The target is MazG, a bacterial nucleotide pyrophosphohydrolase. The site is a mostly helical surface where glycines and hydrophobic side chains lie among charged ones, with a loop at one end.

Target sequence: MQARARAVRAQYAALEQERYGREWTPEEIMLGFLGDVGDLAKLVQGKAGVRPRAGLDDALAHELADCLWSVLTLADCYGVDLAAAFDRTMDDLTAHLEGLGHAWPTD

Starting minibinder, 94 residues: SNDRLYGLSPRQAYAVAKAVADFLKKYFNADANSPNAAELYRDFKSAVDFIEILGNFLLASPLVSKERKAEVRRTVKEAQELEREFERIVKAAQ

Predicted structure:
Amino acid sequence: MQARARAVRAQYAALEQERYGREWTPEEIMLGFLGDVGDLAKLVQGKAGVRPRAGLDDALAHELADCLWSVLTLADCYGVDLAAAFDRTMDDLTAHLEGLGHAWPTD
Amino acid sequence: SNDRLYGLSPRQAYAVAKAVADFLKKYFNADANSPNAAELYRDFKSAVDFIEILGNFLLASPLVSKERKAEVRRTVKEAQELEREFERIVKAAQ
Repeated sequence: MQARARAVRAQYAALEQERYGREWTPEEIMLGFLGDVGDLAKLVQGKAGVRPRAGLDDALAHELADCLWSVLTLADCYGVDLAAAFDRTMDDLTAHLEGLGHAWPTD
Repeated sequence: SNDRLYGLSPRQAYAVAKAVADFLKKYFNADANSPNAAELYRDFKSAVDFIEILGNFLLASPLVSKERKAEVRRTVKEAQELEREFERIVKAAQ
């Protein structure tokens, strides 16, 4: 996922350089993510309209994908190996939940 | 129960709303004249919508003090004012 998001980001960066004279900053990408979270929150609260797109897709699926792309892109902006960070975070959460006395399958 | 929104307690929801509002305030003042300002405004507006959702949850919560609700109203109002000012600046620059 992160490599594919990186490839799409590189294409956008080339367009941004041509159209705007520079690439967007990590802070501008972060603002885009906050916007995606706002759109997702509306969909979750049942205030969602169908996102304007040719052919119309599941608006929730598109917003979730936009949020994911933003997270993967920000990880690249800051040199974070997101797969490794995610696995470590899930290991930490699993250990915490096991410390609460729940018996979880270790699959 | 009515004590959480998106898994957030009232305390956590306030912290998120304040953090988002502070981020918007910092970058509205720094980047209002950027060549991509119209696209940034669109995202800014959606982010303010998120602050409003969190604010409405907090204002409706019986777990949030009157004093904290006044802080929430101020935070939401400031974000809305920044959004309107950003819109005006973007339109005037075009």

All structures and binding outcomes here are computed predictions, with no measured affinities behind them. Each design makes one substitution in the parent sequence, meaning the best sequence so far, and is compared with it.

## Design 1: L40M

Problem: What happens when L40M puts methionine in the binder's second helix?

Solution: The design is expected to be a weaker binder. L40 rests against target E28 and L31, whereas the variant cannot be placed reliably. Branched leucine may fit better than flexible methionine, and it stays.

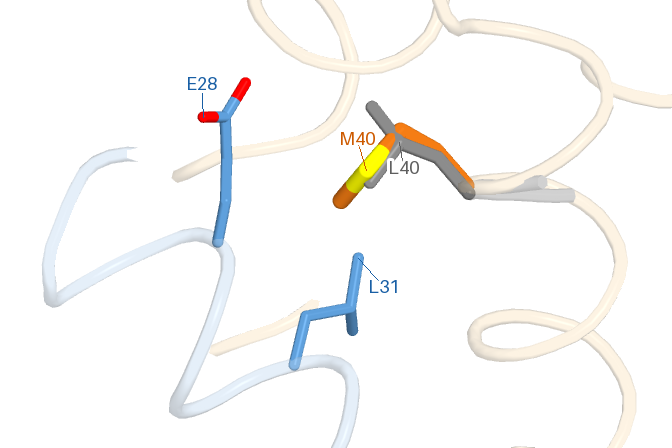
L40M beside target E28 and L31, with the old side chain gray, the new one orange and target residues blue. Throughout, dashed lines are the polar contacts of just the one model drawn; the description keeps to bonds found in a majority of the models.

## Design 2: D43R

Problem: How does D43R, a charge reversal in the same helix, fare?

Solution: It is predicted to diminish binding and is dropped. D43 lies against target L31 and G32. Arginine may be awkward to accommodate there, but its modelled complex is too uncertain to show why.

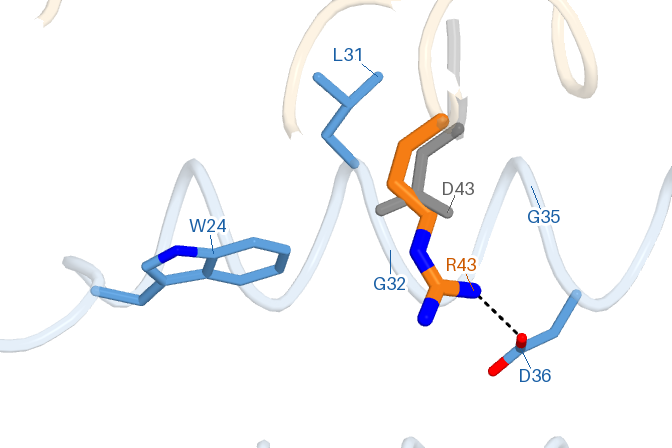
D43R with target W24, L31, G32, G35 and D36.

## Design 3: I53M

Problem: What does I53M do farther along the second helix?

Solution: This substitution is expected to hurt. I53 meets target A41, K42 and Q45, and methionine yields no dependable binding arrangement. Hydrophobicity alone seems insufficient, so isoleucine remains.

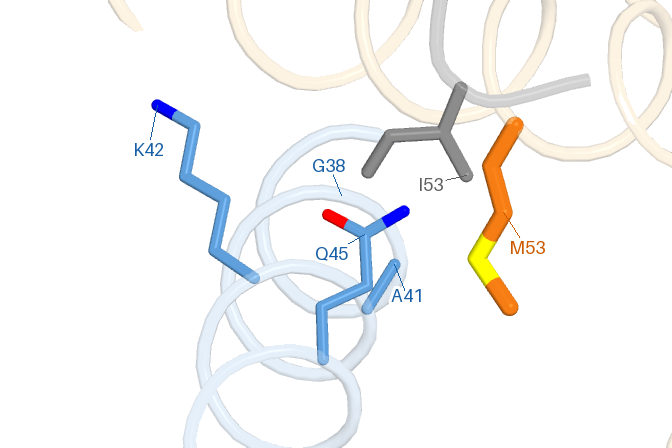
I53M with target G38, A41, K42 and Q45.

## Design 4: A47F

Problem: What follows when A47F enlarges a small side chain in the second helix?

Solution: The change is predicted to be harmful and is set aside. A47 touches target L34, while the variant's placement is uncertain. The helices probably approach too closely to admit a ring.

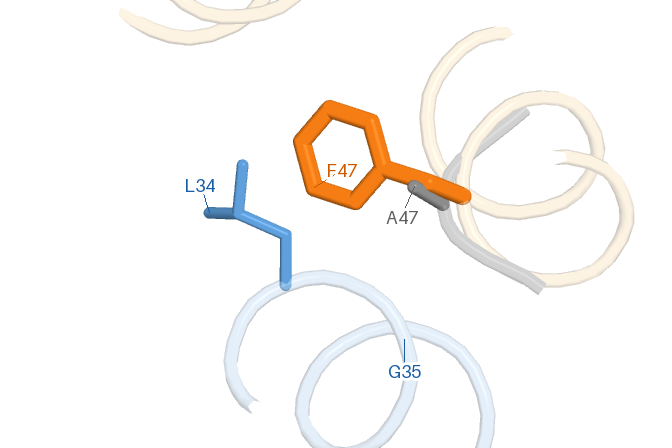
A47F with target L34 and G35.

## Design 5: L40Q

Problem: How does a polar amide, introduced by L40Q, compare with leucine?

Solution: A weaker binder is expected, and L40 is kept. No trustworthy complex emerges with glutamine. As with methionine, losing leucine's branched, nonpolar fit against target E28 and L31 is a plausible cause.

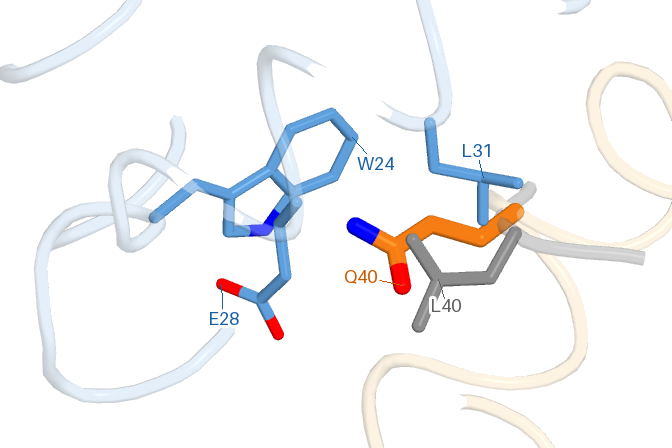
L40Q with target W24, E28 and L31.

## Design 6: F23M

Problem: What is the effect of F23M in the binder's first helix?

Solution: It is predicted to diminish binding. F23 spans target M30, L31 and L34, but the methionine variant has no clear docking position. A broad ring likely covers this hydrophobic patch better, and F23 stays.

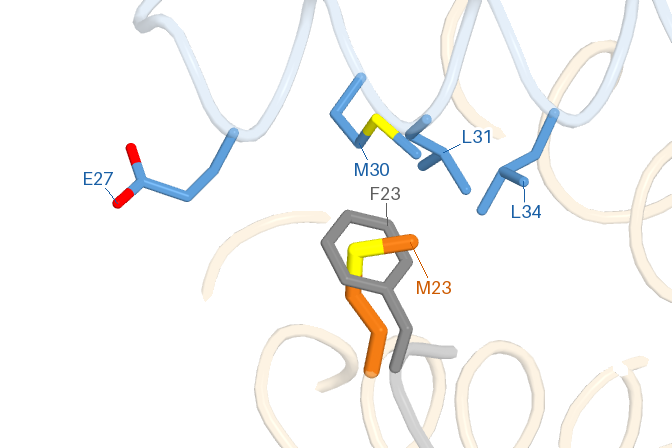
F23M with target E27, M30, L31 and L34.

## Design 7: F50H

Problem: What happens when F50H exchanges one ring for another in the second helix?

Solution: The exchange is expected to hurt and is not kept. F50 covers target V37, G38 and A41. Histidine leaves the binding geometry unresolved, perhaps because a smaller, polar ring suits this nonpolar surface poorly.

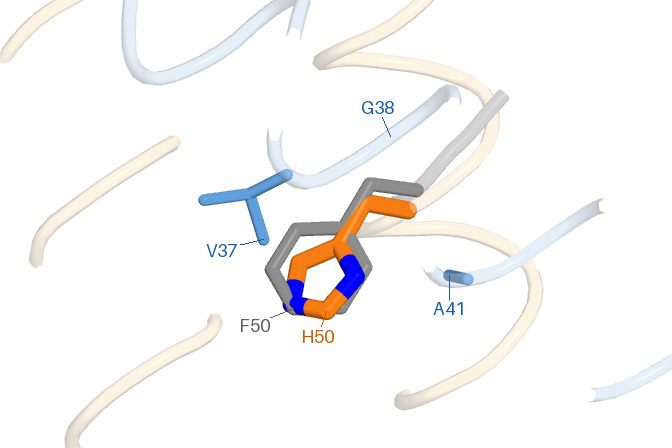
F50H with target V37, G38 and A41.

## Design 8: D49N

Problem: What comes of removing a second-helix charge with D49N?

Solution: The substitution is predicted to be harmless. D49 forms a salt bridge with target K42, whereas asparagine only grazes target G38 and K42. The bridge appears dispensable, but without a gain the parent sequence stands.

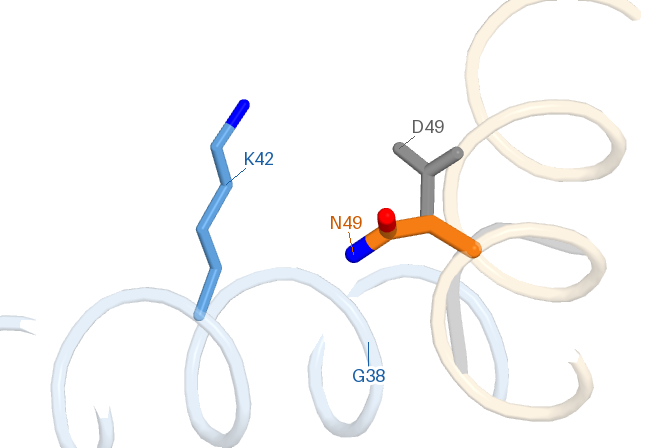
D49N with target G38 and K42.

## Design 9: N56D

Problem: How does adding a charge to that helix with N56D affect the design?

Solution: Predicted binding is about the same, and N56 remains. Neither side chain makes steady contact with the target, which probably explains the indifference.

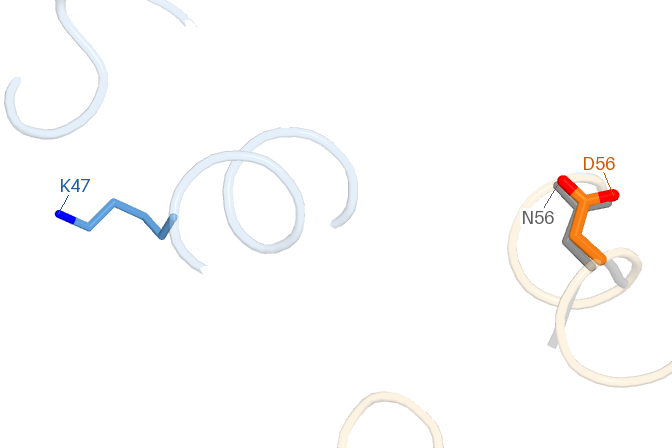
N56D with target K47.

## Design 10: D43K

Problem: What does D43K do opposite target L31 and G32?

Solution: It is expected neither to help nor to hurt, so D43 stays. Lysine keeps both contacts and adds a salt bridge to target D36. Elsewhere, binder S34 gains a hydrogen bond to target E28, while binder E39 loses one to target Y20. Positive charge alone therefore seems not to explain the arginine result.

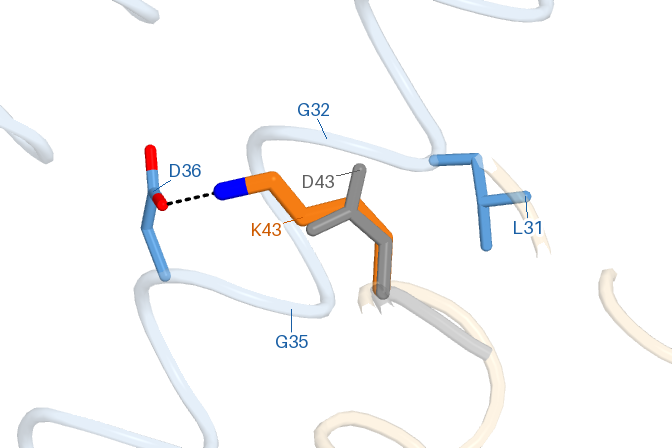
D43K with target L31, G32, G35 and D36.

## Design 11: I53K

Problem: How does the charged side chain of I53K compare with isoleucine?

Solution: Lysine is predicted to be harmful and is discarded. The variant has no reliable fit. It may lose isoleucine's packing against target A41, K42 and Q45, and also be repelled by that target lysine.

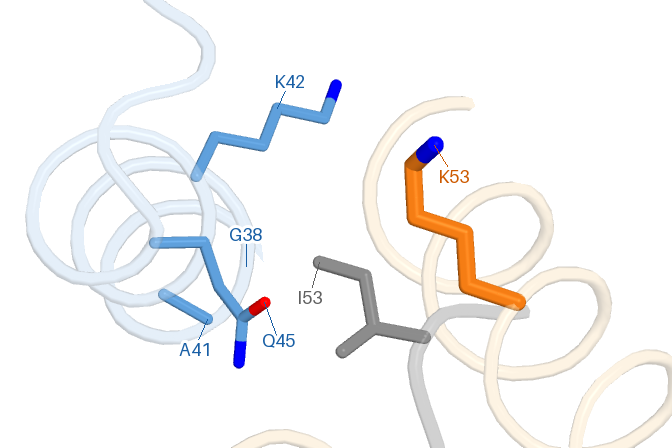
I53K with target G38, A41, K42 and Q45.

## Design 12: S46H

Problem: What results from S46H, on the contact face of the second helix?

Solution: This design is expected to be a weaker binder, and serine is retained. S46 sits against target G35 and hydrogen-bonds to target D39. Histidine may not reproduce that fit, though its placement is too doubtful to tell.

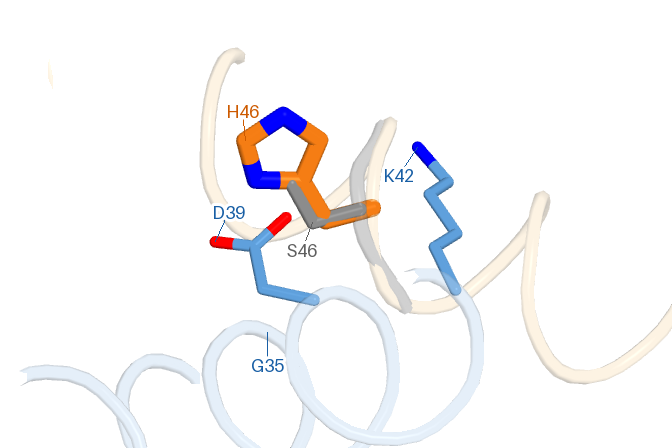
S46H with target G35, D39 and K42.

## Design 13: S46Y

Problem: What about S46Y at the same position?

Solution: Tyrosine is predicted to be harmless, though it is not adopted. It keeps the contact with target G35 and loses the bond to target D39, while binder D31 and F44 gain contact with target L31. That packing may compensate, and size alone cannot explain the histidine result.

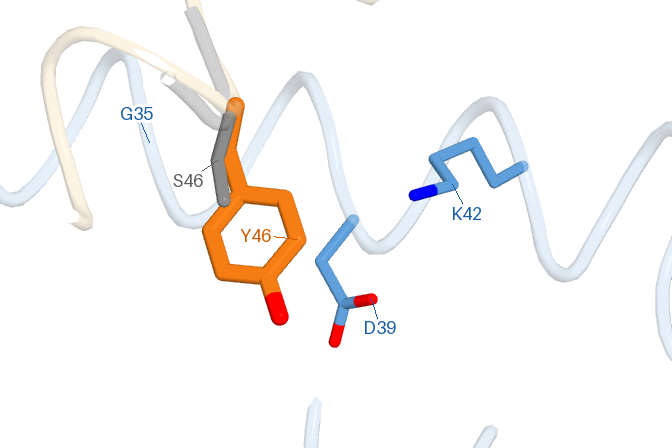
S46Y with target G35, D39 and K42.

## Design 14: Y6F

Problem: What happens when Y6F removes a hydroxyl from a binder loop?

Solution: It is predicted to boost binding and enters the parent sequence. The ring still lies against target A41 and V44 but loses its hydrogen bond to the A41 backbone. Binder F23 also gains contact with target E27. The contacts offer no clear explanation, although the hydroxyl's bond may not have repaid the cost of shedding water.

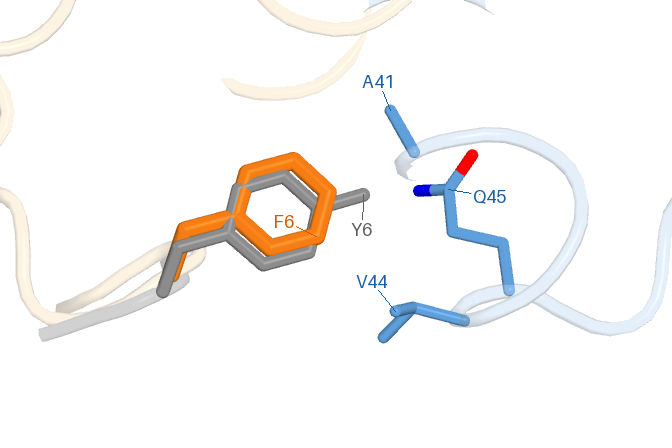
Y6F with target A41, V44 and Q45.

## Design 15: D31F

Problem: How does D31F, trading an acid for a ring in the first helix, fare?

Solution: A stronger binder is expected, and F31 is carried forward. In the parent sequence D31 has no steady contact, whereas phenylalanine reaches target E27, E28 and L31. Binder P35 also meets target R22. The ring plausibly covers leucine and the glutamates' carbon chains while removing a negative charge from an acidic neighborhood.

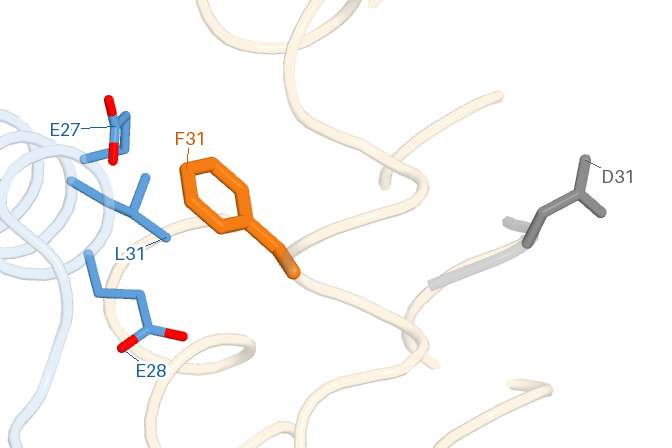
D31F with target E27, E28 and L31, the old binder overlaid on the new pose.

## Design 16: F31L

Problem: What changes when F31L makes that side chain aliphatic?

Solution: Leucine is expected to hurt, so F31 stays. It touches target E28 and L31 but no longer E27. Binder S34 and N36 gain hydrogen bonds to target E28 and W24, respectively, yet these apparently cannot replace the ring's wider coverage.

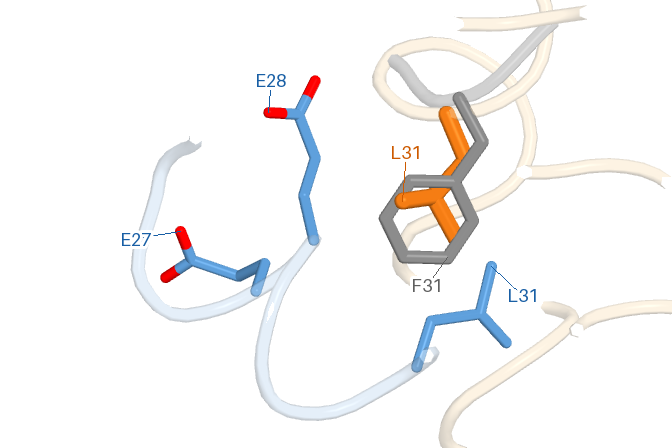
F31L with target E27, E28 and L31.

## Design 17: D43N

Problem: What does D43N do by removing charge at nearly constant size?

Solution: Little change in binding is predicted, and the parent sequence stands. Asparagine preserves the contacts with target L31 and G32, suggesting that the charge is unnecessary. Binder S34 gains hydrogen bonds to target R22 and E28, while binder N36 loses its bond to that glutamate.

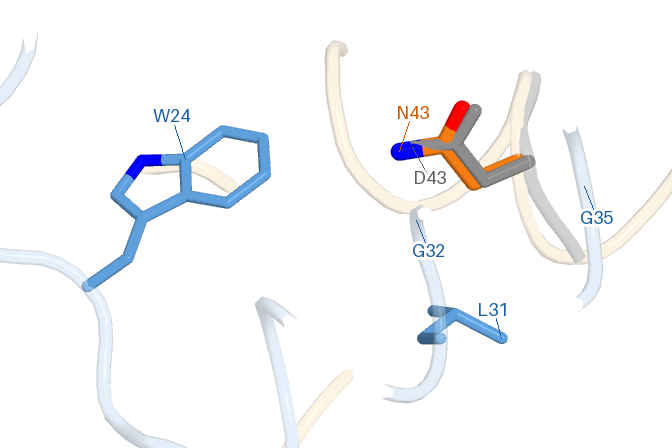
D43N with target W24, L31, G32 and G35.

## Design 18: I53Q

Problem: How does the neutral, polar substitution I53Q perform?

Solution: It is predicted to diminish binding and is left out. In this parent sequence I53 presses against target A41 and Q45, while glutamine merely brushes target G38, A41, K42 and Q45. Together with methionine and lysine, this suggests a preference for a compact, branched hydrophobic residue.

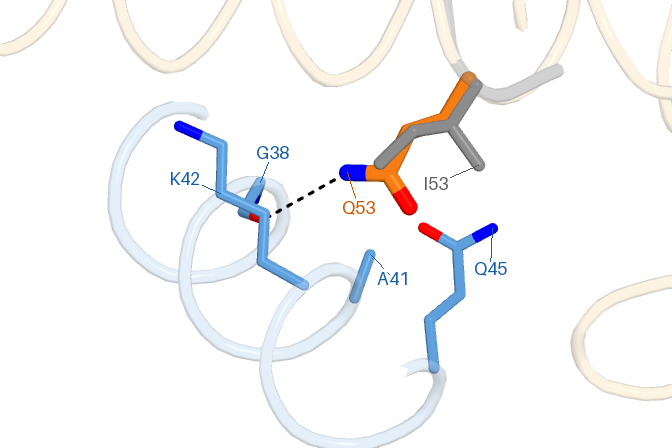
I53Q with target G38, A41, K42 and Q45.

## Design 19: N36F

Problem: What follows from N36F, in the loop between the binder's first two helices?

Solution: The substitution is predicted to be helpful and is kept. N36 touches target Y20 and W24 and hydrogen-bonds to target E28. Phenylalanine gives up that bond, keeps both aromatic neighbors and extends to target E16, R22 and E23. Binder S34 gains hydrogen bonds to target R22 and E28. Broader packing around the target's loop likely accounts for the gain.

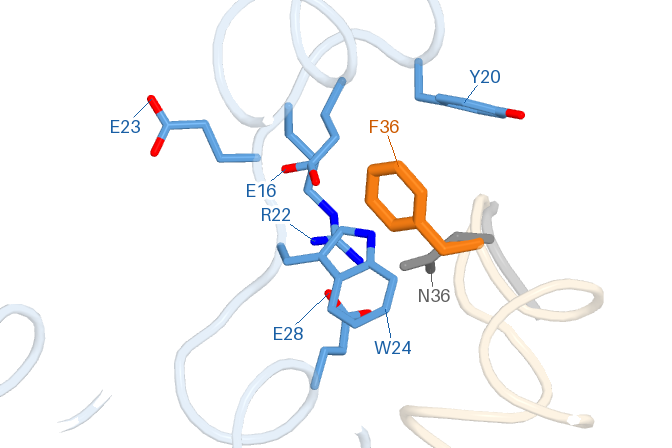
N36F with target E16, Y20, R22, E23, W24 and E28.

## What the target wants

The best design combines Y6F, D31F and N36F, and is expected to be a far stronger binder than the start, with a confidently modelled interface.

Final sequence: SNDRLFGLSPRQAYAVAKAVADFLKKYFNAFANSPFAAELYRDFKSAVDFIEILGNFLLASPLVSKERKAEVRRTVKEAQELEREFERIVKAAQ

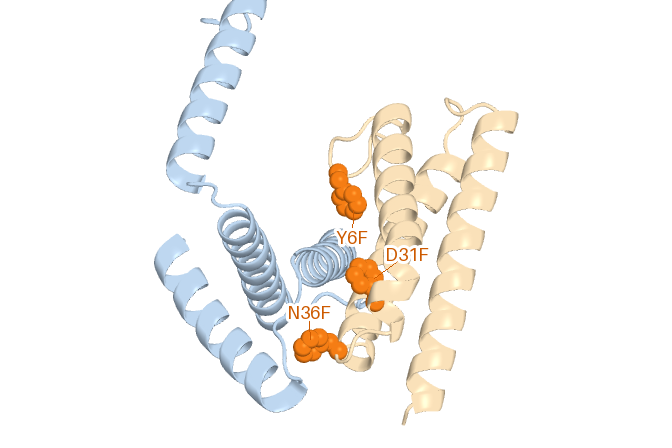
The final complex, with the target pale blue, the binder pale orange and the side chains that differ from the start as orange spheres.

The predictions favor a largely hydrophobic binder face rich in phenylalanine. Binder F23 covers target M30, L31 and L34, and binder F50 covers target V37, G38 and A41. Toward one end, binder F6 meets target A41, V44 and Q45. Toward the other, binder F31 lies across target E27, E28 and L31, and binder F36 settles against target Y20 and the adjoining loop.

Along the binder's second helix, the predictions favor branched hydrophobic residues at L40 and I53 and a small one at A47. Polar positions are more forgiving: 43 accepts aspartate, asparagine or lysine, 46 accepts serine or tyrosine, and 49 and 56 accept aspartate or asparagine. Neither gaining a salt bridge at 43 nor losing one at 49 appreciably shifts predicted binding.

The models disfavor long, flexible replacements at binder positions 40 and 53, a bulky ring at 47, arginine at 43 and histidine at 46. They also argue against the smaller or more polar alternatives tried at the five phenylalanine positions. On this surface, well-fitted nonpolar packing appears to matter more than any single hydrogen bond or charge pair.